Substitutions in a nanobody designed against a Pseudomonas DUF3077 domain-containing protein

The target, a DUF3077 domain-containing protein from Pseudomonas, is represented by this sequence: MKKLVPDPPHIASYLTISPTLTREEAMASAVEVATAISDVLDVYFKTEPGAYRDRLFTASDYLGQLACALLEHKPGAQP

The starting binder is a nanobody (VHH) of 113 residues: DVQLVESGGGLVQPGGSLRLSCAASESIMRSPTMAWYRQGPGEQRELVAVIIGPAITNYADSVKGRFTISRDNAKNMVYLLMSNLRPEDTAVYYCNRLNKEPWGQGTQVTVSS

Residues are numbered sequentially along each chain, not by an antibody scheme. The site is a helical surface of the target, where nonpolar residues such as Ala34, Ile37, Leu41, Phe45, Phe57 and Leu71 lie alongside the acidic Asp42 and Asp61. The starting binder covers it with all three CDR loops and with framework residues Leu47 and Ala60. All structures and binding effects here are computational predictions, not measurements. Each candidate is made from, and compared with, the best design so far, called the reference.

The first candidate, Y59N, replaces a framework tyrosine that only grazes target Phe45. Against the reference, the variant is predicted to bind more weakly. It has no reliable bound arrangement. So marginal a contact hardly explains the loss, and the ring may instead support the neighbouring CDR2 loop.

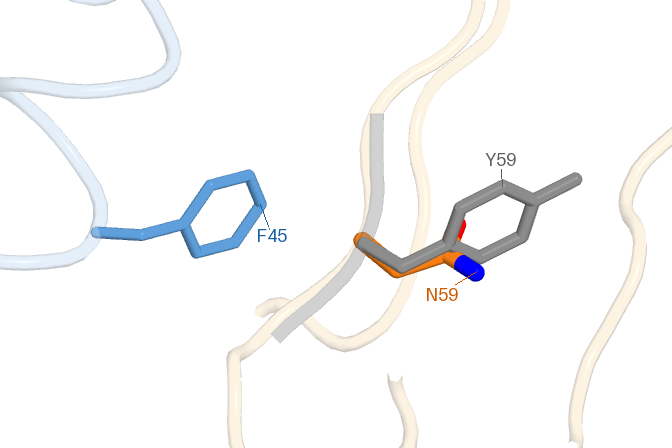
Y59N is shown beside target Phe45, with the old side chain in gray, the new one in orange and the target residue in blue. Throughout, dashed lines are the polar contacts of just the one model drawn; the description keeps to bonds found in a majority of the models.

A55S adds a hydroxyl to a CDR2 alanine that has no persistent contact with the target. The computed verdict is detrimental. The variant cannot be placed on the target with confidence, and the contacts offer no explanation.

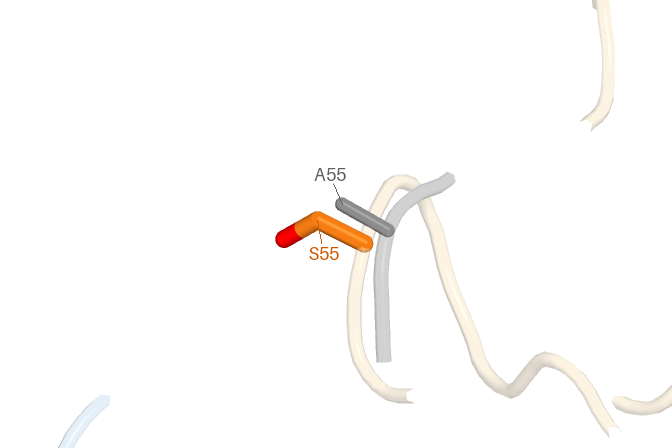
A55S is shown with no target residue near enough to be drawn.

I56Q puts an amide in place of a CDR2 isoleucine that rests on target Ala34 and Ile37. The prediction flags a loss of affinity. No dependable complex emerges. Glutamine probably gives up nonpolar contact without supplying an interaction that makes up for it.

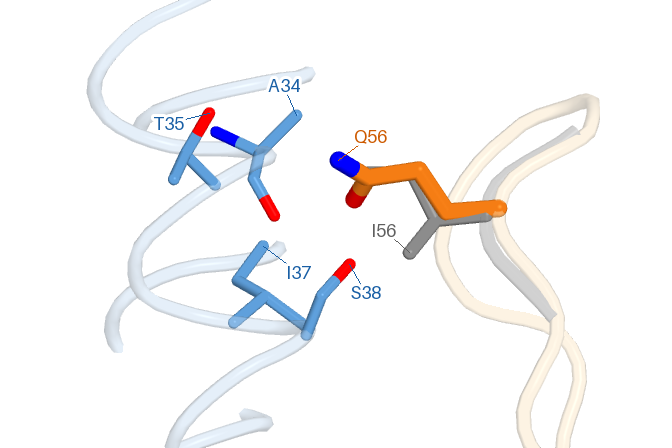
I56Q is laid onto the earlier design's pose, with target Ala34, Thr35, Ile37 and Ser38.

V50F introduces an aromatic ring at a CDR2 valine that sits against target Leu41 and Phe57. This variant is expected to bind less tightly than the reference. Its placement is uncertain. Although phenylalanine matches the hydrophobic surroundings, it may be too bulky for the space that valine fills.

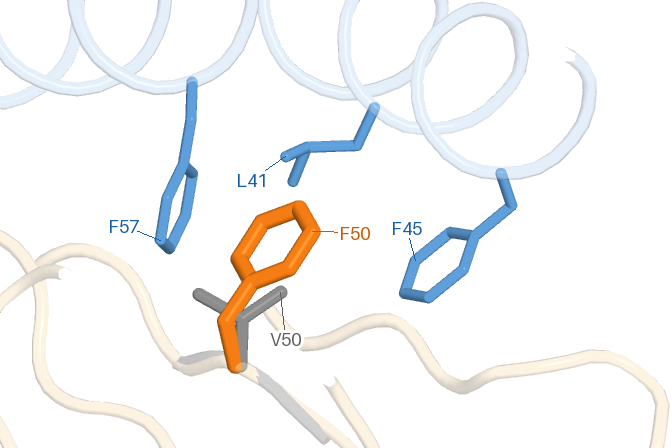
V50F is laid onto the earlier design's pose, with target Leu41, Phe45 and Phe57.

A35L enlarges a CDR1 alanine that does not consistently touch the target. As far as predicted binding goes, the substitution is detrimental. No well-defined binding mode is found. Direct contacts do not account for this, though leucine could crowd nearby binder side chains.

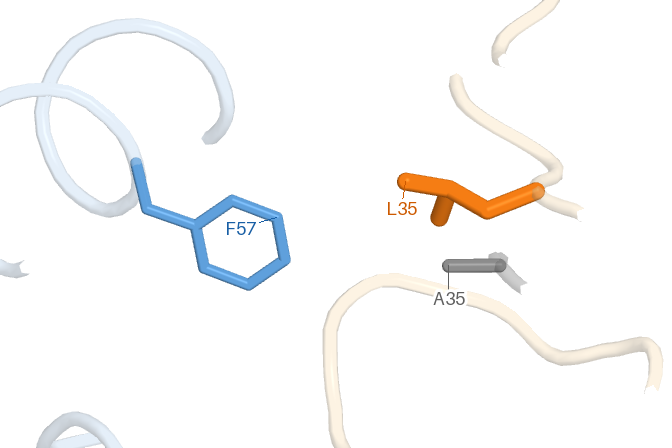
A35L is shown with target Phe57.

V50L lengthens the binder valine that meets target Leu41 and Phe57, keeping it aliphatic. Under this substitution, computed affinity goes down. The variant lacks a reliable pose, which suggests that hydrophobicity alone is insufficient here and that size or branching also matters.

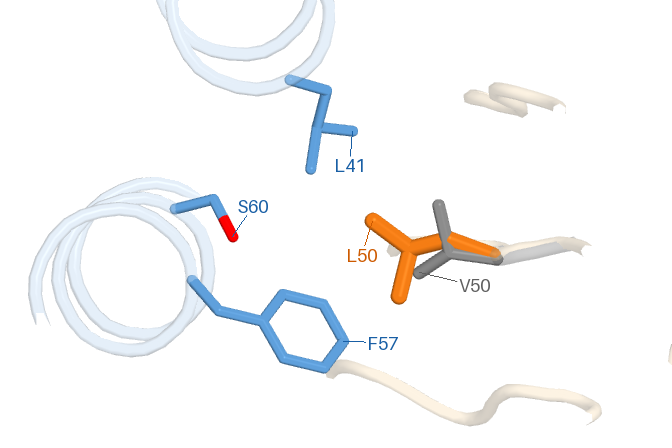
V50L is laid onto the earlier design's pose, with target Leu41, Phe57 and Ser60.

K100R exchanges one positive side chain for another in CDR3, where the lysine forms a salt bridge with target Asp7. Variant and reference are predicted to bind about equally, so the substitution is not kept. Binder Arg100 makes no lasting target contact, implying that the bridge to Asp7 brings little net benefit.

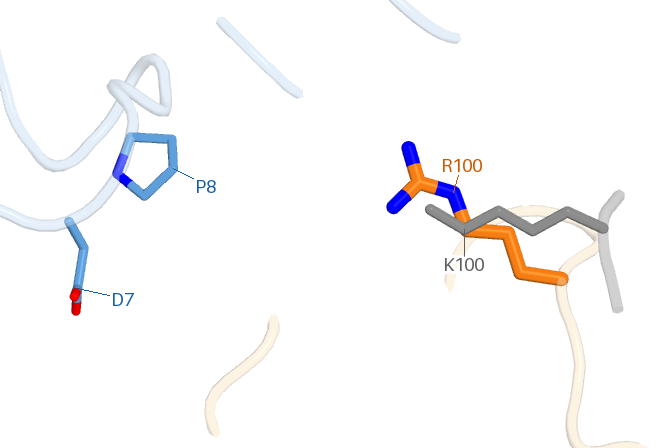
K100R is shown with target Asp7 and Pro8.

N58W replaces a CDR2 asparagine that lies against target Leu41 and Phe45 and hydrogen-bonds to target Asp42. The modelled effect on binding is detrimental. The bound geometry is unresolved. The large indole probably cannot reproduce the hydrogen bonding of a compact amide in the same space.

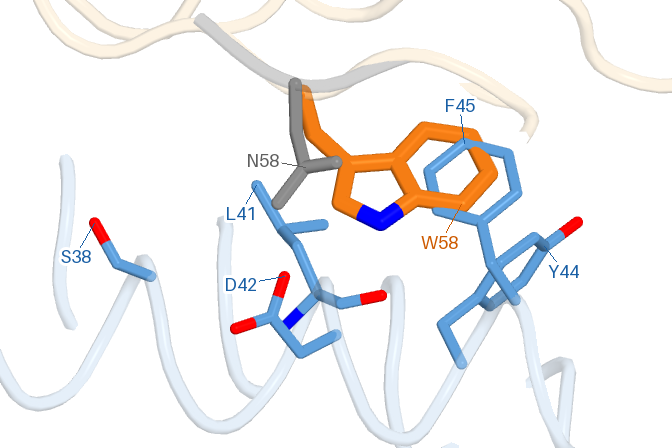
N58W is laid onto the earlier design's pose, with target Ser38, Leu41, Asp42, Tyr44 and Phe45.

V50Q brings a polar side chain to the binder valine's contact with target Leu41 and Phe57. It registers as a predicted affinity loss. No convincing pose results. Glutamine is longer than valine, and burying its amide against nonpolar residues is likely to add a further cost.

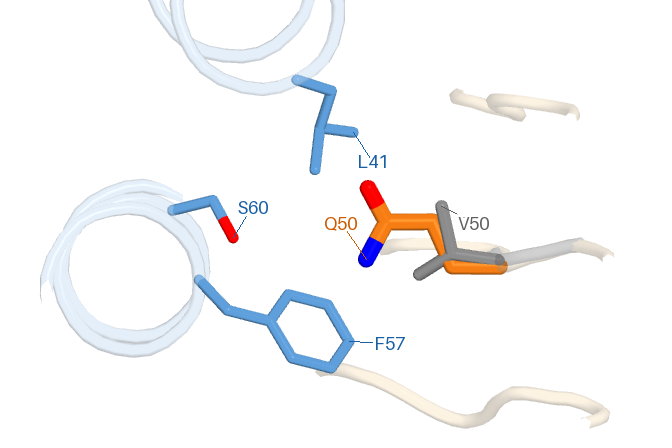
V50Q is laid onto the earlier design's pose, with target Leu41, Phe57 and Ser60.

V50I keeps valine's branching and adds a single carbon next to target Leu41 and Phe57. The variant is computed to bind less tightly than the reference. It too cannot be positioned reliably. Every replacement tried here is larger than valine, so a tight limit on space is the simplest shared explanation.

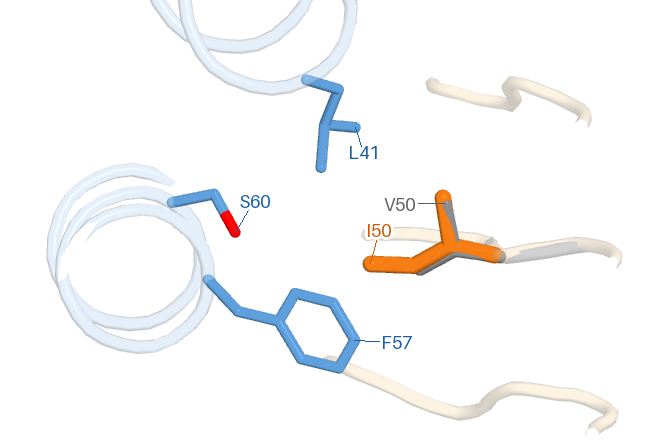
V50I is laid onto the earlier design's pose, with target Leu41, Phe57 and Ser60.

I56T puts a smaller, hydroxyl-bearing residue in place of the binder isoleucine that touches target Ala34 and Ile37. For predicted binding, the change is detrimental, and the starting design remains the reference. The complex is poorly defined. Like glutamine, threonine plausibly sacrifices hydrophobic contact and gains too little in return.

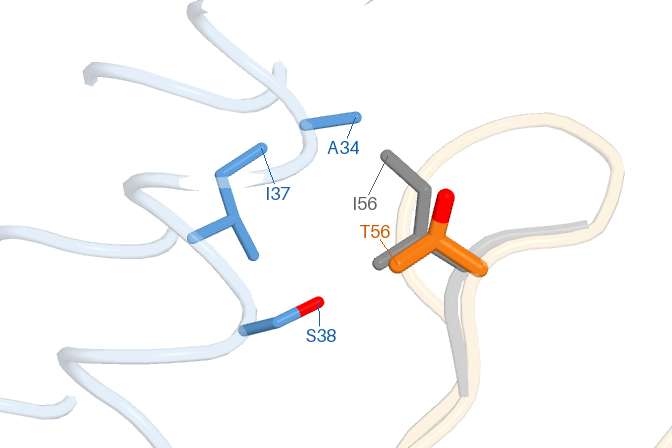
I56T is laid onto the earlier design's pose, with target Ala34, Ile37 and Ser38.

K100A trims the CDR3 lysine that pairs with target Asp7 to a methyl group. With this substitution, predicted affinity goes up, and the variant becomes the reference. Binder Ala100 has no stable target contact, but binder Arg97 gains a salt bridge with target Asp61. Since arginine at position 100 also loses the Asp7 bridge and brings no gain, the benefit may come from removing a long, positive side chain and letting CDR3 settle differently.

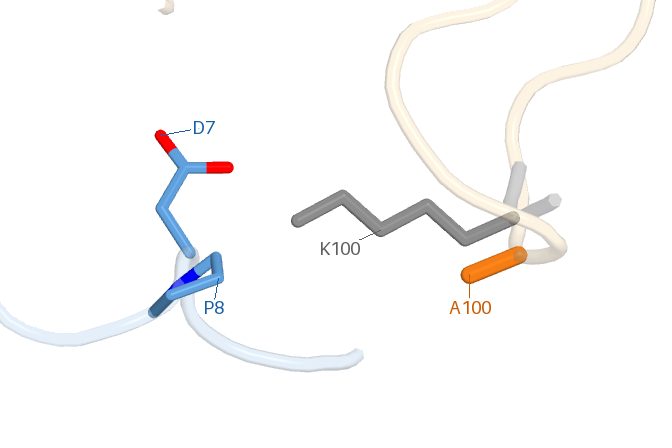
K100A is shown with target Asp7 and Pro8.

E101D, made with K100A in place, shortens a CDR3 glutamate that has no regular partner on the target. Compared with the reference, the variant is predicted to bind about the same, and it is not carried forward. Binder Asp101 likewise makes no sustained contact, consistent with a charge-preserving change outside the interface.

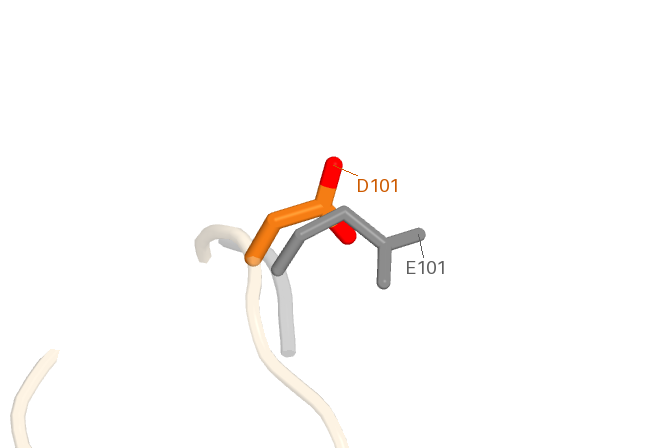
E101D is shown with no target residue near enough to be drawn.

I56R places a long, positively charged side chain where the binder isoleucine contacts target Ala34 and Ile37. The computed verdict is beneficial, and K100A+I56R becomes the reference. Binder Arg56 hydrogen-bonds to target Thr35 and lies along Thr35 and Ser38. The pose also shifts: binder Pro32 moves from target Gly64 and Gln65 to Ala67, Cys68 and Leu71, while binder Thr33 leaves target Phe57. Arginine's reach may let it combine surface contact with a hydrogen bond in a way that glutamine and threonine cannot. Those two were tried without K100A, however, so the comparison is imperfect.

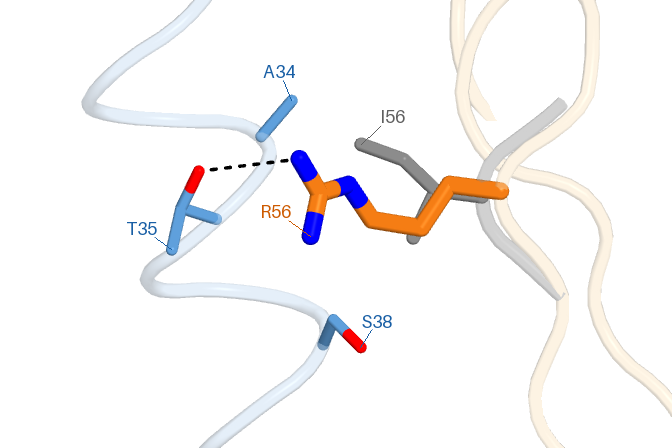
I56R is shown with the old binder laid onto the new pose, beside target Ala34, Thr35 and Ser38.

N58D converts the CDR2 amide to a carboxylate. In the current reference, this asparagine hydrogen-bonds to target Asp42 and to both the backbone and side chain of target Ser38, and it also touches target Leu41 and Phe45. The prediction flags a large loss of affinity, and the reference stands. No trustworthy complex is obtained. Aspartate is nearly the same size, so the likely causes are the loss of a hydrogen-bond donor and repulsion from target Asp42.

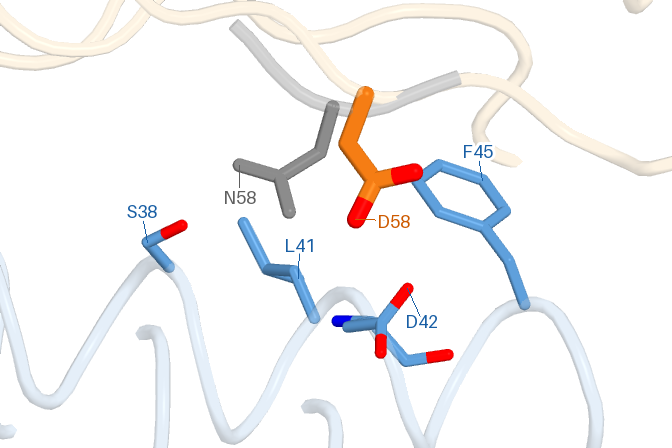
N58D is shown with target Ser38, Leu41, Asp42 and Phe45.

P32F replaces the CDR1 proline that now rests on target Ala67, Cys68 and Leu71. This variant is predicted to bind more tightly than the reference and takes its place. Binder Phe32 keeps contact with target Ala67 and Leu71, gives up Cys68, and reaches Ala34, Ile37 and Gly64. The small alanine and glycine residues probably leave a hollow that an aromatic ring fills better than proline does.

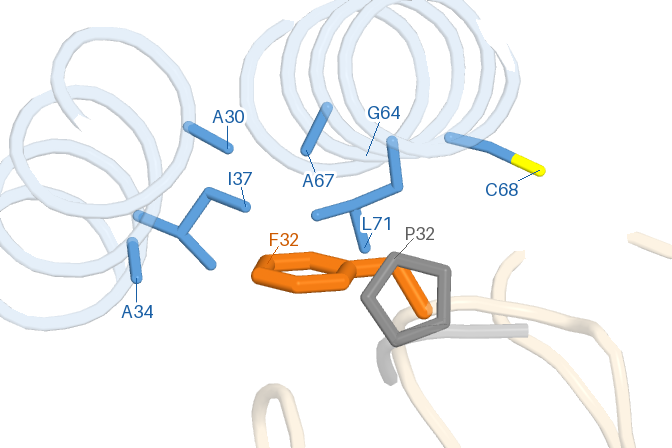
P32F is shown with target Ala30, Ala34, Ile37, Gly64, Ala67, Cys68 and Leu71.

The best design overall is P32F+I56R+K100A, with this sequence: DVQLVESGGGLVQPGGSLRLSCAASESIMRSFTMAWYRQGPGEQRELVAVIIGPARTNYADSVKGRFTISRDNAKNMVYLLMSNLRPEDTAVYYCNRLNAEPWGQGTQVTVSS

It is predicted to bind far better than the starting design, although its modelled interface carries only moderate confidence. In this complex, target Asp61 is hydrogen-bonded by binder Asn99, and the earlier salt bridge from binder Arg97 is no longer among the contacts.

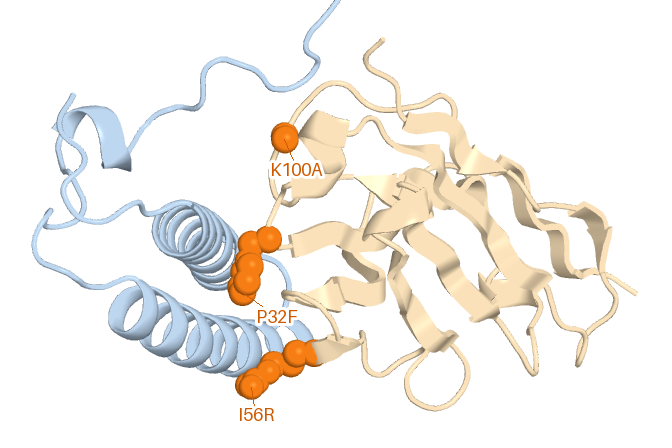
The final complex is shown with the target in pale blue, the binder in pale orange and the side chains that differ from the start as orange spheres.

The predictions favor a binder that covers the target's nonpolar helical surface with side chains matched to the available space. An aromatic ring at binder position 32 suits the patch around target Ala34, Ile37, Gly64, Ala67 and Leu71, with binder Thr33 and Ile52 also meeting Ile37. At position 50, against target Leu41, valine is preferred to every larger residue tried. Binder Tyr37, Leu47, Ala60, Leu98 and Asn99 together cover the target aromatics Tyr44, Phe45 and Phe57, though no substitution tests these positions.

Among the polar contacts, the predictions favor a compact hydrogen-bond donor, asparagine, at binder position 58 facing target Ser38 and Asp42, and the long arginine at 56 reaching target Thr35. At binder position 100 they favor a small neutral residue, with no need for a salt bridge to target Asp7. They disfavor an acid at binder position 58 most strongly, and also tryptophan at 58, added bulk at 50, and glutamine or threonine at 56. They also favor retaining binder Ala35, Ala55 and Tyr59, where the substitutions tried weaken predicted binding even though these residues have little or no direct contact with the target.